The target was ORF26 from Nitrosopumilaceae spindle-shaped virus, or possibly a single domain of that protein. Its binding site combined a hydrophobic patch, formed by a helix and a strand, with acidic side chains at the margins.

Target sequence: MAGMKKIFLDENIRNAKLVRKLRKLGYKLVFTPQGVSDYDLEDWLVTRDDIVMVTKDIEFDLKFVENKSFLIDHSEPVNGCVILIDAFMSQFKK

The binder was a nanobody of 114 residues, with this starting sequence: QVQLVESGGGLVQAGGSLRLSCAASGSISSGNVRGWYRQAPGKQRELVAAIVRNGPAVYADSVKGRFTLSRDNAKNTVYLQMNSLKPEDTAVYYCNVRWRRSYWGQGTQVTVSS

Predicted structure:
């Protein structure tokens, strides 16, 4: 079984309600390290094996290999985000 | 590109059943997300049911136990069986498939009369 993955929420999907609901499901969330530029953030995220990046930005999602990112539709309400993210993350728990 | 054709909507009395179909022009077995959304007038589009990758179907709380999502990979088709329909289920239902890009069907109207 692969190690437990953490979730990085891109700014375009991050909100307090989504963070609370994902934490309630037991997920660990990671945030931008202090002092890291947008360019360096991409490199940092791409090199981590233990982080799944979640975004609404198609162009940002396309920079990641399969299974290191998950694209959410821009119109998805918080409850749908929780359901879809949990479903995606469940593949790593086994 | 993937083209999606929805069918199976209509008018039904409360307690009735409908089966929605979404036929795709390409294989949907390898898509990241396959499922159904709905939008009632004046409301946000909401997830109804989806299959994420090769996982089991997941459902919104409001439809659990009443709706069943299934697929037929040979026909490149996803089905939504809707049982015990309620007036609150009235909406336009949209098929959605994601292969790095999001593809949507045209929508099919479901109307549940009391």
């Amino acid at each position: 079984m692969a190690g437990m993955k953490k979730i990085f929420l891109d700014e375009n999907i991050r909100n307090a309600k989504l963070v609370r609901k994902l934490r309630k499901l037991g997920y660990k969330l990671v945030f931008t390290p202090q002092g890291v530029s947008d360019y360096d953030l991409e490199d940092w995220l791409v090199t981590r094996d233990d982080i799944v990046m979640v975004t609404k930005d198609i162009e940002f999602d396309l920079k990641f290999v399969e299974n290191k990112s998950f694209l959410i539709d821009h119109s998805e309400p918080v409850n749908g985000c929780v359901i879809l993210i949990d479903a995606f993350m469940s593949q790593f728990k086994k | 590109q993937v083209q999606l054709v929805e069918s199976g909507g209509g008018l039904v009395q409360a307690g009735g059943s409908l089966r929605l179909s979404c036929a795709a022009s390409g294989s949907i077995s390898s898509g990241n997300v396959r499922g159904w959304y709905r939008q009632a007038p004046g409301k946000q589009r909401e997830l109804v049911a989806a299959i994420v990758r090769n996982g089991p179907a997941v459902y919104a709380d409001s439809v659990k136990g009443r709706f069943t999502l299934s697929r037929d990979n040979a026909k490149n088709t996803v089905y939504l069986q809707m049982n015990s329909l309620k007036p609150e289920d009235t909406a336009v239902y949209y098929c959605n498939v994601r292969w790095r890009r999001s593809y949507w069907g045209q929508g099919t109207q479901v109307t549940v009369s009391s």

The structures and binding effects described here may be plausible, but all were computed and none was measured. Residues are numbered sequentially along each chain, without an antibody numbering scheme.

At the outset, the binder's framework residue L47 lay against target G80, I83 and L84, while V33 in CDR1 and V52 and V58 in CDR2 together covered target F70, I83, A87 and F88. Target E76 accepted a hydrogen bond from binder Y37 and formed a salt bridge with binder R98. Binder R53 paired with target E66, and binder R100 rested on target L62. Each candidate was built from, and compared with, the best design so far, called the incumbent.

The first candidate, A50->L/R98->M, was predicted to impair binding. In CDR2, A50 had only grazed target L84, whereas R98 in CDR3 had supplied the salt bridge to target E76. Methionine cannot replace that charge, and leucine needs more room than alanine. Either change could have been responsible, and the candidate had no reliable pose to help distinguish them.

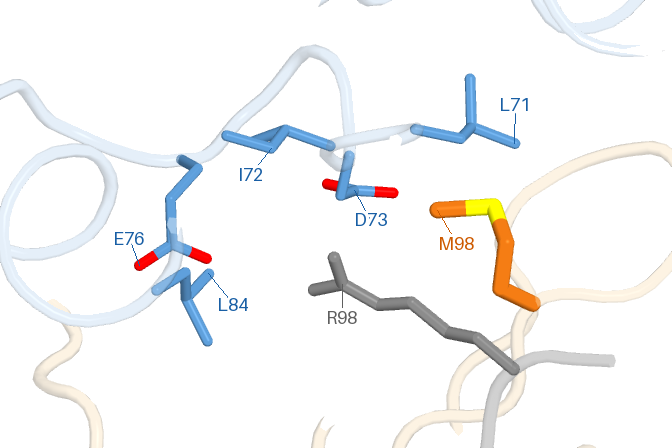
The R98->M change near target L71, D73, E76 and L84, with the old side chain in gray, the new one in orange and target residues in blue. In every panel, a dashed line is a polar contact in that particular model; the description keeps to bonds found in a majority of the models.

With S102->N, predicted binding stayed about the same. This CDR3 serine had made marginal contact with target D73, and the longer asparagine both hydrogen-bonded to it and lay against it. The added contact brought no clear benefit, perhaps because polar groups must give up bonds to water to pair with each other. The starting design remained the incumbent.

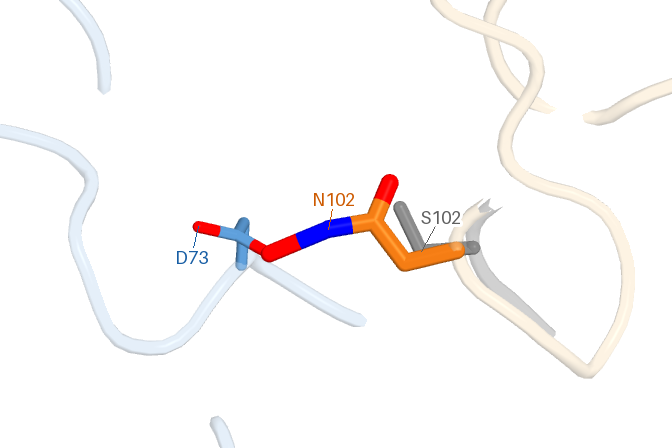
The S102->N change beside target D73.

The pair A50->G/Y59->S was predicted to impair binding and was set aside. These CDR2 residues had only brushed target L84 and I83, respectively, and the candidate could not be placed with confidence. Such light contacts explained little, although shrinking both side chains may have removed support within the nanobody itself.

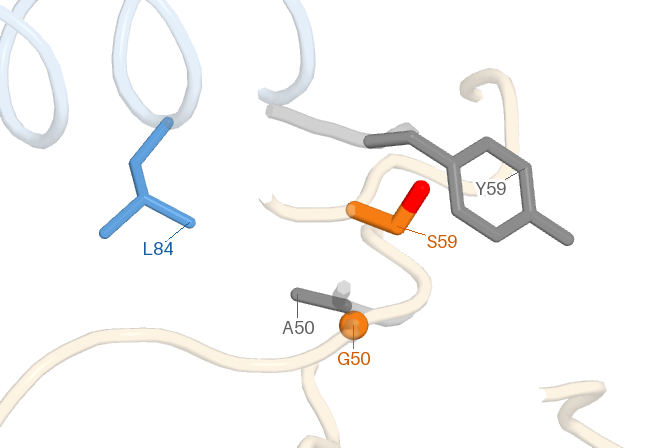
The A50->G/Y59->S changes with target L84.

The change V52->T was predicted to improve binding greatly. Valine at this CDR2 position had contacted target F70, A87 and F88; threonine, similar in shape but with a hydroxyl in place of one methyl group, retained only F88. The binder also shifted on the target. Its S29 gained a hydrogen bond to target E66, its V33 reached target F88 and its V58 reached target D86, while its R53 lost both the salt bridge to E66 and its contact with F88. The benefit therefore seemed to come from the rearranged interface as a whole. This candidate became the incumbent.

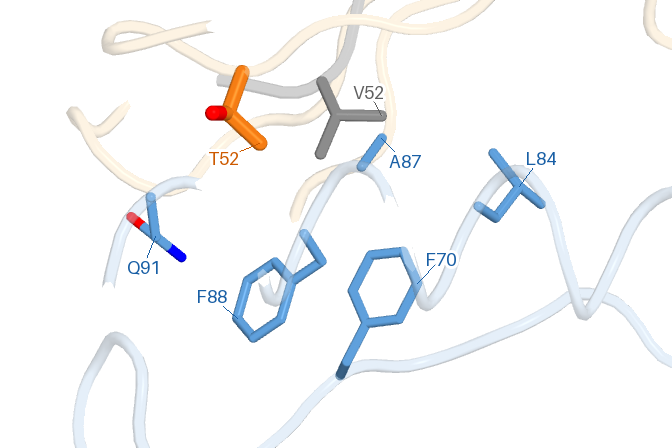
The V52->T change among target F70, L84, A87, F88 and Q91.

On that background, N54->Y was predicted to impair binding severely. The CDR2 asparagine had rested against target Q91, but tyrosine found no consistent partner. Its large ring was probably a poor fit where a compact amide had served.

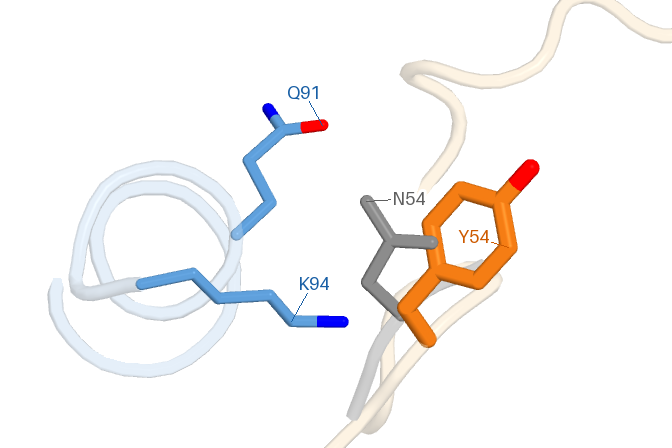
The N54->Y change near target Q91 and K94.

A large impairment of binding was also predicted for P56->F. Proline had sat against target S90, and the phenylalanine candidate had no dependable pose. Because proline restricts the backbone, its replacement may have loosened CDR2 as well as adding bulk next to the target helix.

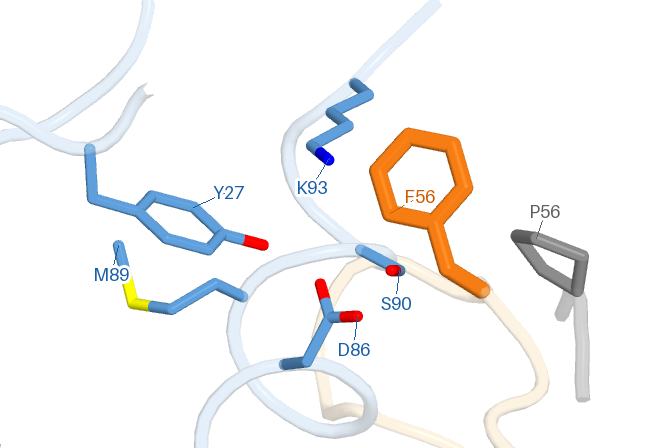
The P56->F change laid onto the incumbent's pose, near target D86, M89, S90 and K93.

The candidate R100->A was predicted to impair binding sharply. In the incumbent, this CDR3 arginine formed a salt bridge with target D61, donated hydrogen bonds to the backbone of target D61 and F64, and lay along target L62. Alanine offers neither the reach nor the charged group for those interactions, and no convincing pose emerged. R100 thus appeared to anchor the binder at this acidic edge.

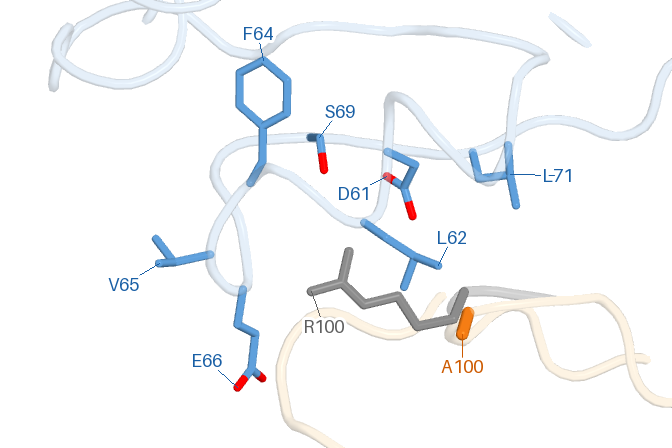
The R100->A change laid onto the incumbent's pose, near target D61, L62, F64 and E66.

Together, A50->V/P56->N were predicted to impair binding greatly. Binder A50 had been at the fringe of target I83, L84 and A87, with P56 against target S90; the new contacts were uncertain. A branched valine might have crowded the interface, or losing proline might have relaxed CDR2, but the two effects could not be separated.

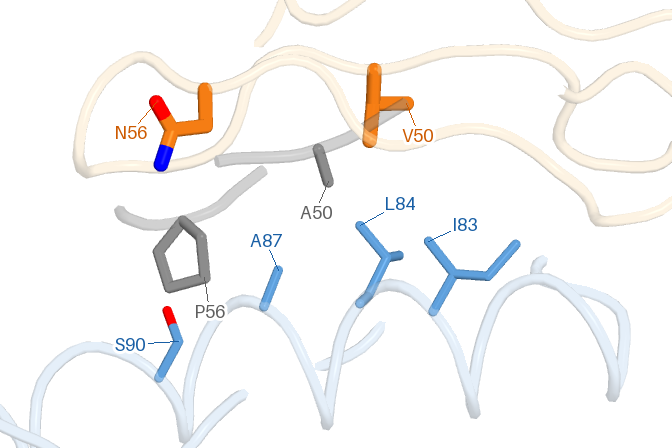
The A50->V/P56->N changes with target I83, L84, A87 and S90.

For G55->V/S102->N, the prediction was a severe impairment of binding. G55 in CDR2 had skimmed target S90, and S102 by now had a hydrogen bond to target D73. The candidate could not be positioned reliably. Suspicion fell on the valine, since glycine permits backbone angles that branched residues resist, although S102->N had been neutral only when tested before the pose shifted.

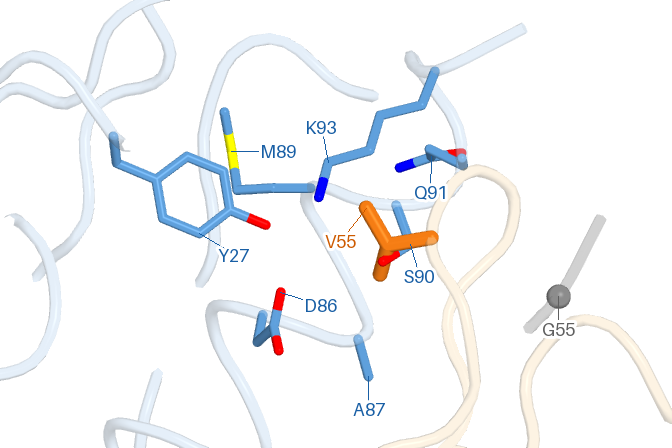
The G55->V change laid onto the incumbent's pose, near target D86, A87, S90 and Q91.

The change I51->P was predicted to impair binding heavily. This CDR2 isoleucine had scarcely reached target A87, so direct contact hardly accounted for the result or for the lack of a trustworthy pose. Proline has no backbone amide hydrogen and may have distorted the start of the loop.

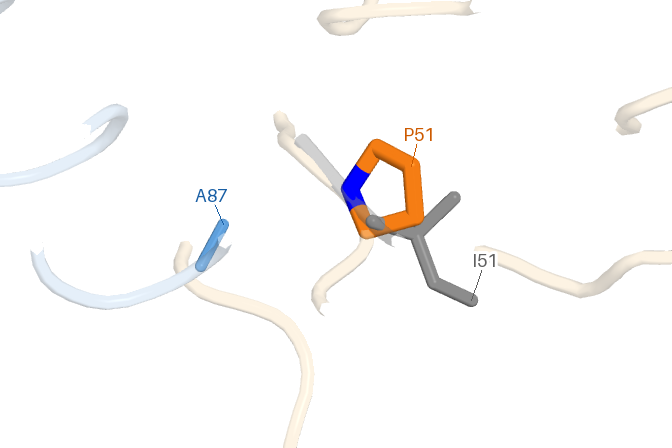
The I51->P change laid onto the incumbent's pose, beside target A87.

In CDR1, G31->S was predicted to impair binding greatly. Glycine had made glancing contacts with target E66, N67, F88 and Q91, and the serine candidate had no well-defined placement. The contacts did not explain why so small an addition cost so much.

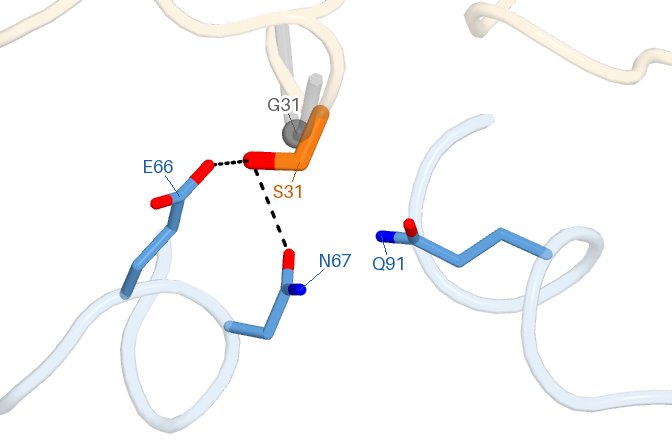
The G31->S change near target E66, N67 and Q91.

The candidate V58->Y was predicted to impair binding by a wide margin. The CDR2 valine had fitted against I83, D86 and A87 on the target helix. With tyrosine there was no credible pose, suggesting that the gap between the proteins was too narrow for an aromatic ring.

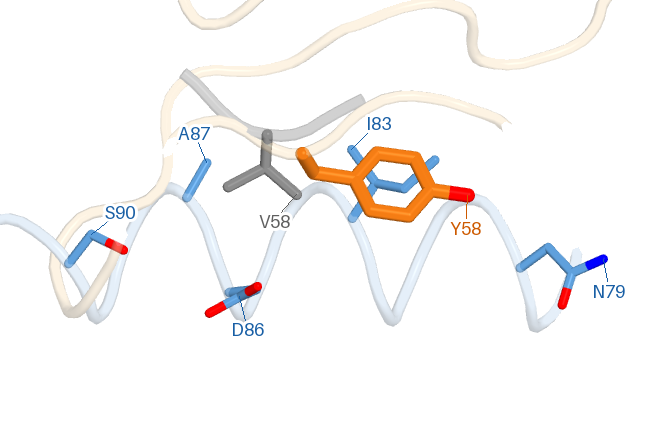
The V58->Y change laid onto the incumbent's pose, facing target I83, D86 and A87.

The combination G55->L/R101->F was predicted to impair binding severely. It replaced the CDR2 glycine near target S90 and a CDR3 arginine that had leaned on target I58, leaving the pose unresolved. Crowding in CDR2 and the loss of a flexible, charged side chain in CDR3 were both possible causes.

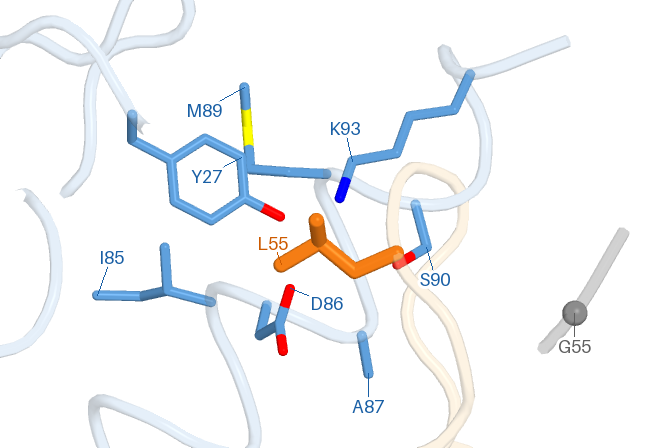
The G55->L change laid onto the incumbent's pose, near target D86, A87, M89 and S90.

The change G31->Q left predicted binding essentially unaltered. In place of glycine's faint contacts, glutamine lay against target N67 and hydrogen-bonded to it. That a larger residue was tolerated argued against simple crowding as the explanation for serine. The incumbent still carried V52->T alone.

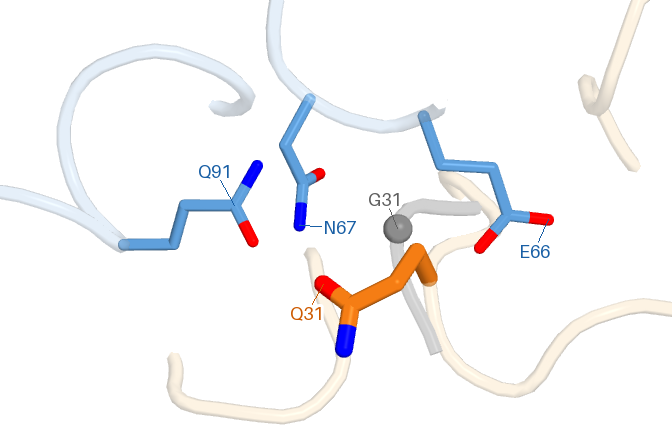
The G31->Q change near target E66, N67 and Q91.

The candidate V58->A was predicted to improve binding. Alanine kept valine's contacts with target I83, D86 and A87, and binder T52 gained one with target Q91. Taken with the tyrosine result, this suggested that a small side chain let CDR2 settle more comfortably on the helix. The change joined V52->T in the incumbent.

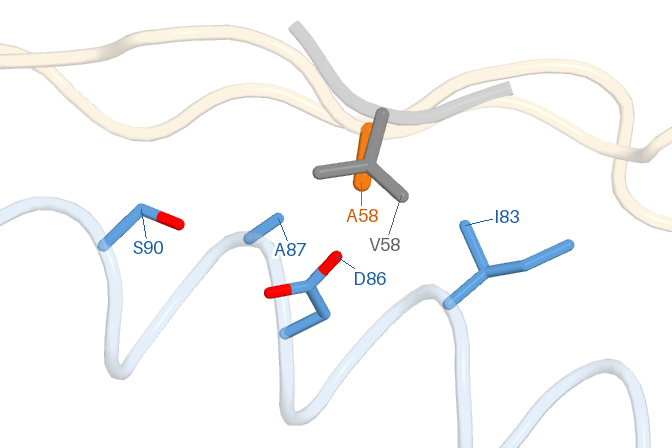
The V58->A change facing target I83, D86, A87 and S90.

With G55->N, binding was predicted to be greatly impaired. Asparagine contacted target S90 and Q91, where glycine had only brushed S90, but binder T52 lost its contact with Q91 and binder P56 lost its contact with S90. The new side chain apparently displaced its neighbors. This single change supported a need for glycine, consistent with the paired valine and leucine changes.

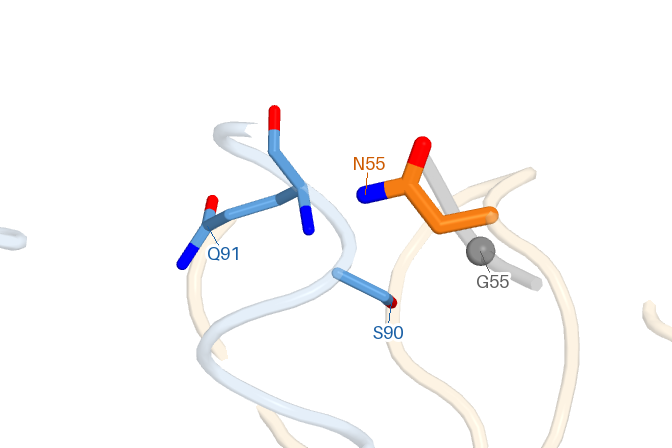
The G55->N change beside target S90 and Q91.

The change G31->N was predicted to improve binding and was carried forward. Where glycine had lightly touched target E66, N67 and F88, asparagine hydrogen-bonded to E66. Binder W99 also gained contact with E66, although binder V33 lost target F88 and binder R100 lost its hydrogen bond to the backbone of target D61. Asparagine may have placed its polar group better than serine or glutamine did, but those had been tested before V58->A entered the design.

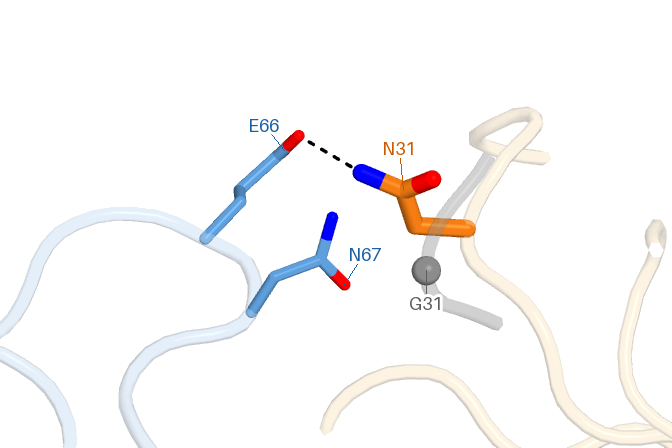
The G31->N change beside target E66 and N67.

The pair Y59->N/W99->R was predicted to improve binding, and both changes were kept. At binder position 59, asparagine remained as peripheral to target I83 as tyrosine had been. In CDR3, tryptophan had simply rested on target E66. Arginine retained that contact, reached target F70, formed a salt bridge with target D61, and hydrogen-bonded to the backbone of target E66 and S69 and to the S69 side chain. Elsewhere, binder N31 exchanged its hydrogen bond for close contact with target E66 and N67, binder V33 regained target F88, and binder T52 lost target F88 and Q91. A positive charge in this acidic region seemed the likelier source of the gain, but neither change was tested alone.

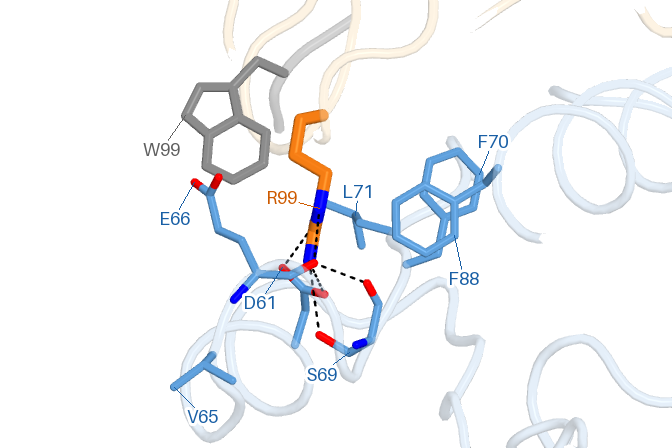
The W99->R change among target D61, E66, S69 and F70.

This candidate was the best overall, carrying G31->N/V52->T/V58->A/Y59->N/W99->R. Its interface was modelled with confidence, and it was predicted to bind far better than the starting design.

Final sequence: QVQLVESGGGLVQAGGSLRLSCAASGSISSNNVRGWYRQAPGKQRELVAAITRNGPAANADSVKGRFTLSRDNAKNTVYLQMNSLKPEDTAVYYCNVRRRRSYWGQGTQVTVSS

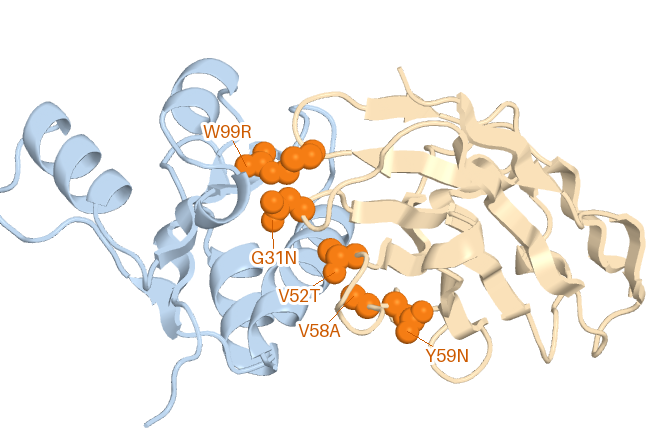
The final complex, with the target in pale blue, the binder in pale orange and the side chains that differ from the start as orange spheres.

Overall, the predictions favored a binder that covered the target's hydrophobic patch with aliphatic side chains, at V33, L47 and A58, and met its acidic margins with arginines. Binder R98, alongside the hydrogen-bonding Y37, engaged target E76, while R99 and R100 engaged target D61, E66 and the nearby backbone. They also favored asparagine at binder position 31 and threonine at 52, the latter apparently for its effect on the pose. Along the target helix, the preferred CDR2 was compact and retained N54, G55 and P56. The changes to avoid were aromatic rings at binder positions 54, 56 and 58, a side chain at 55, proline at 51, serine at 31 and removal of the arginine at 100.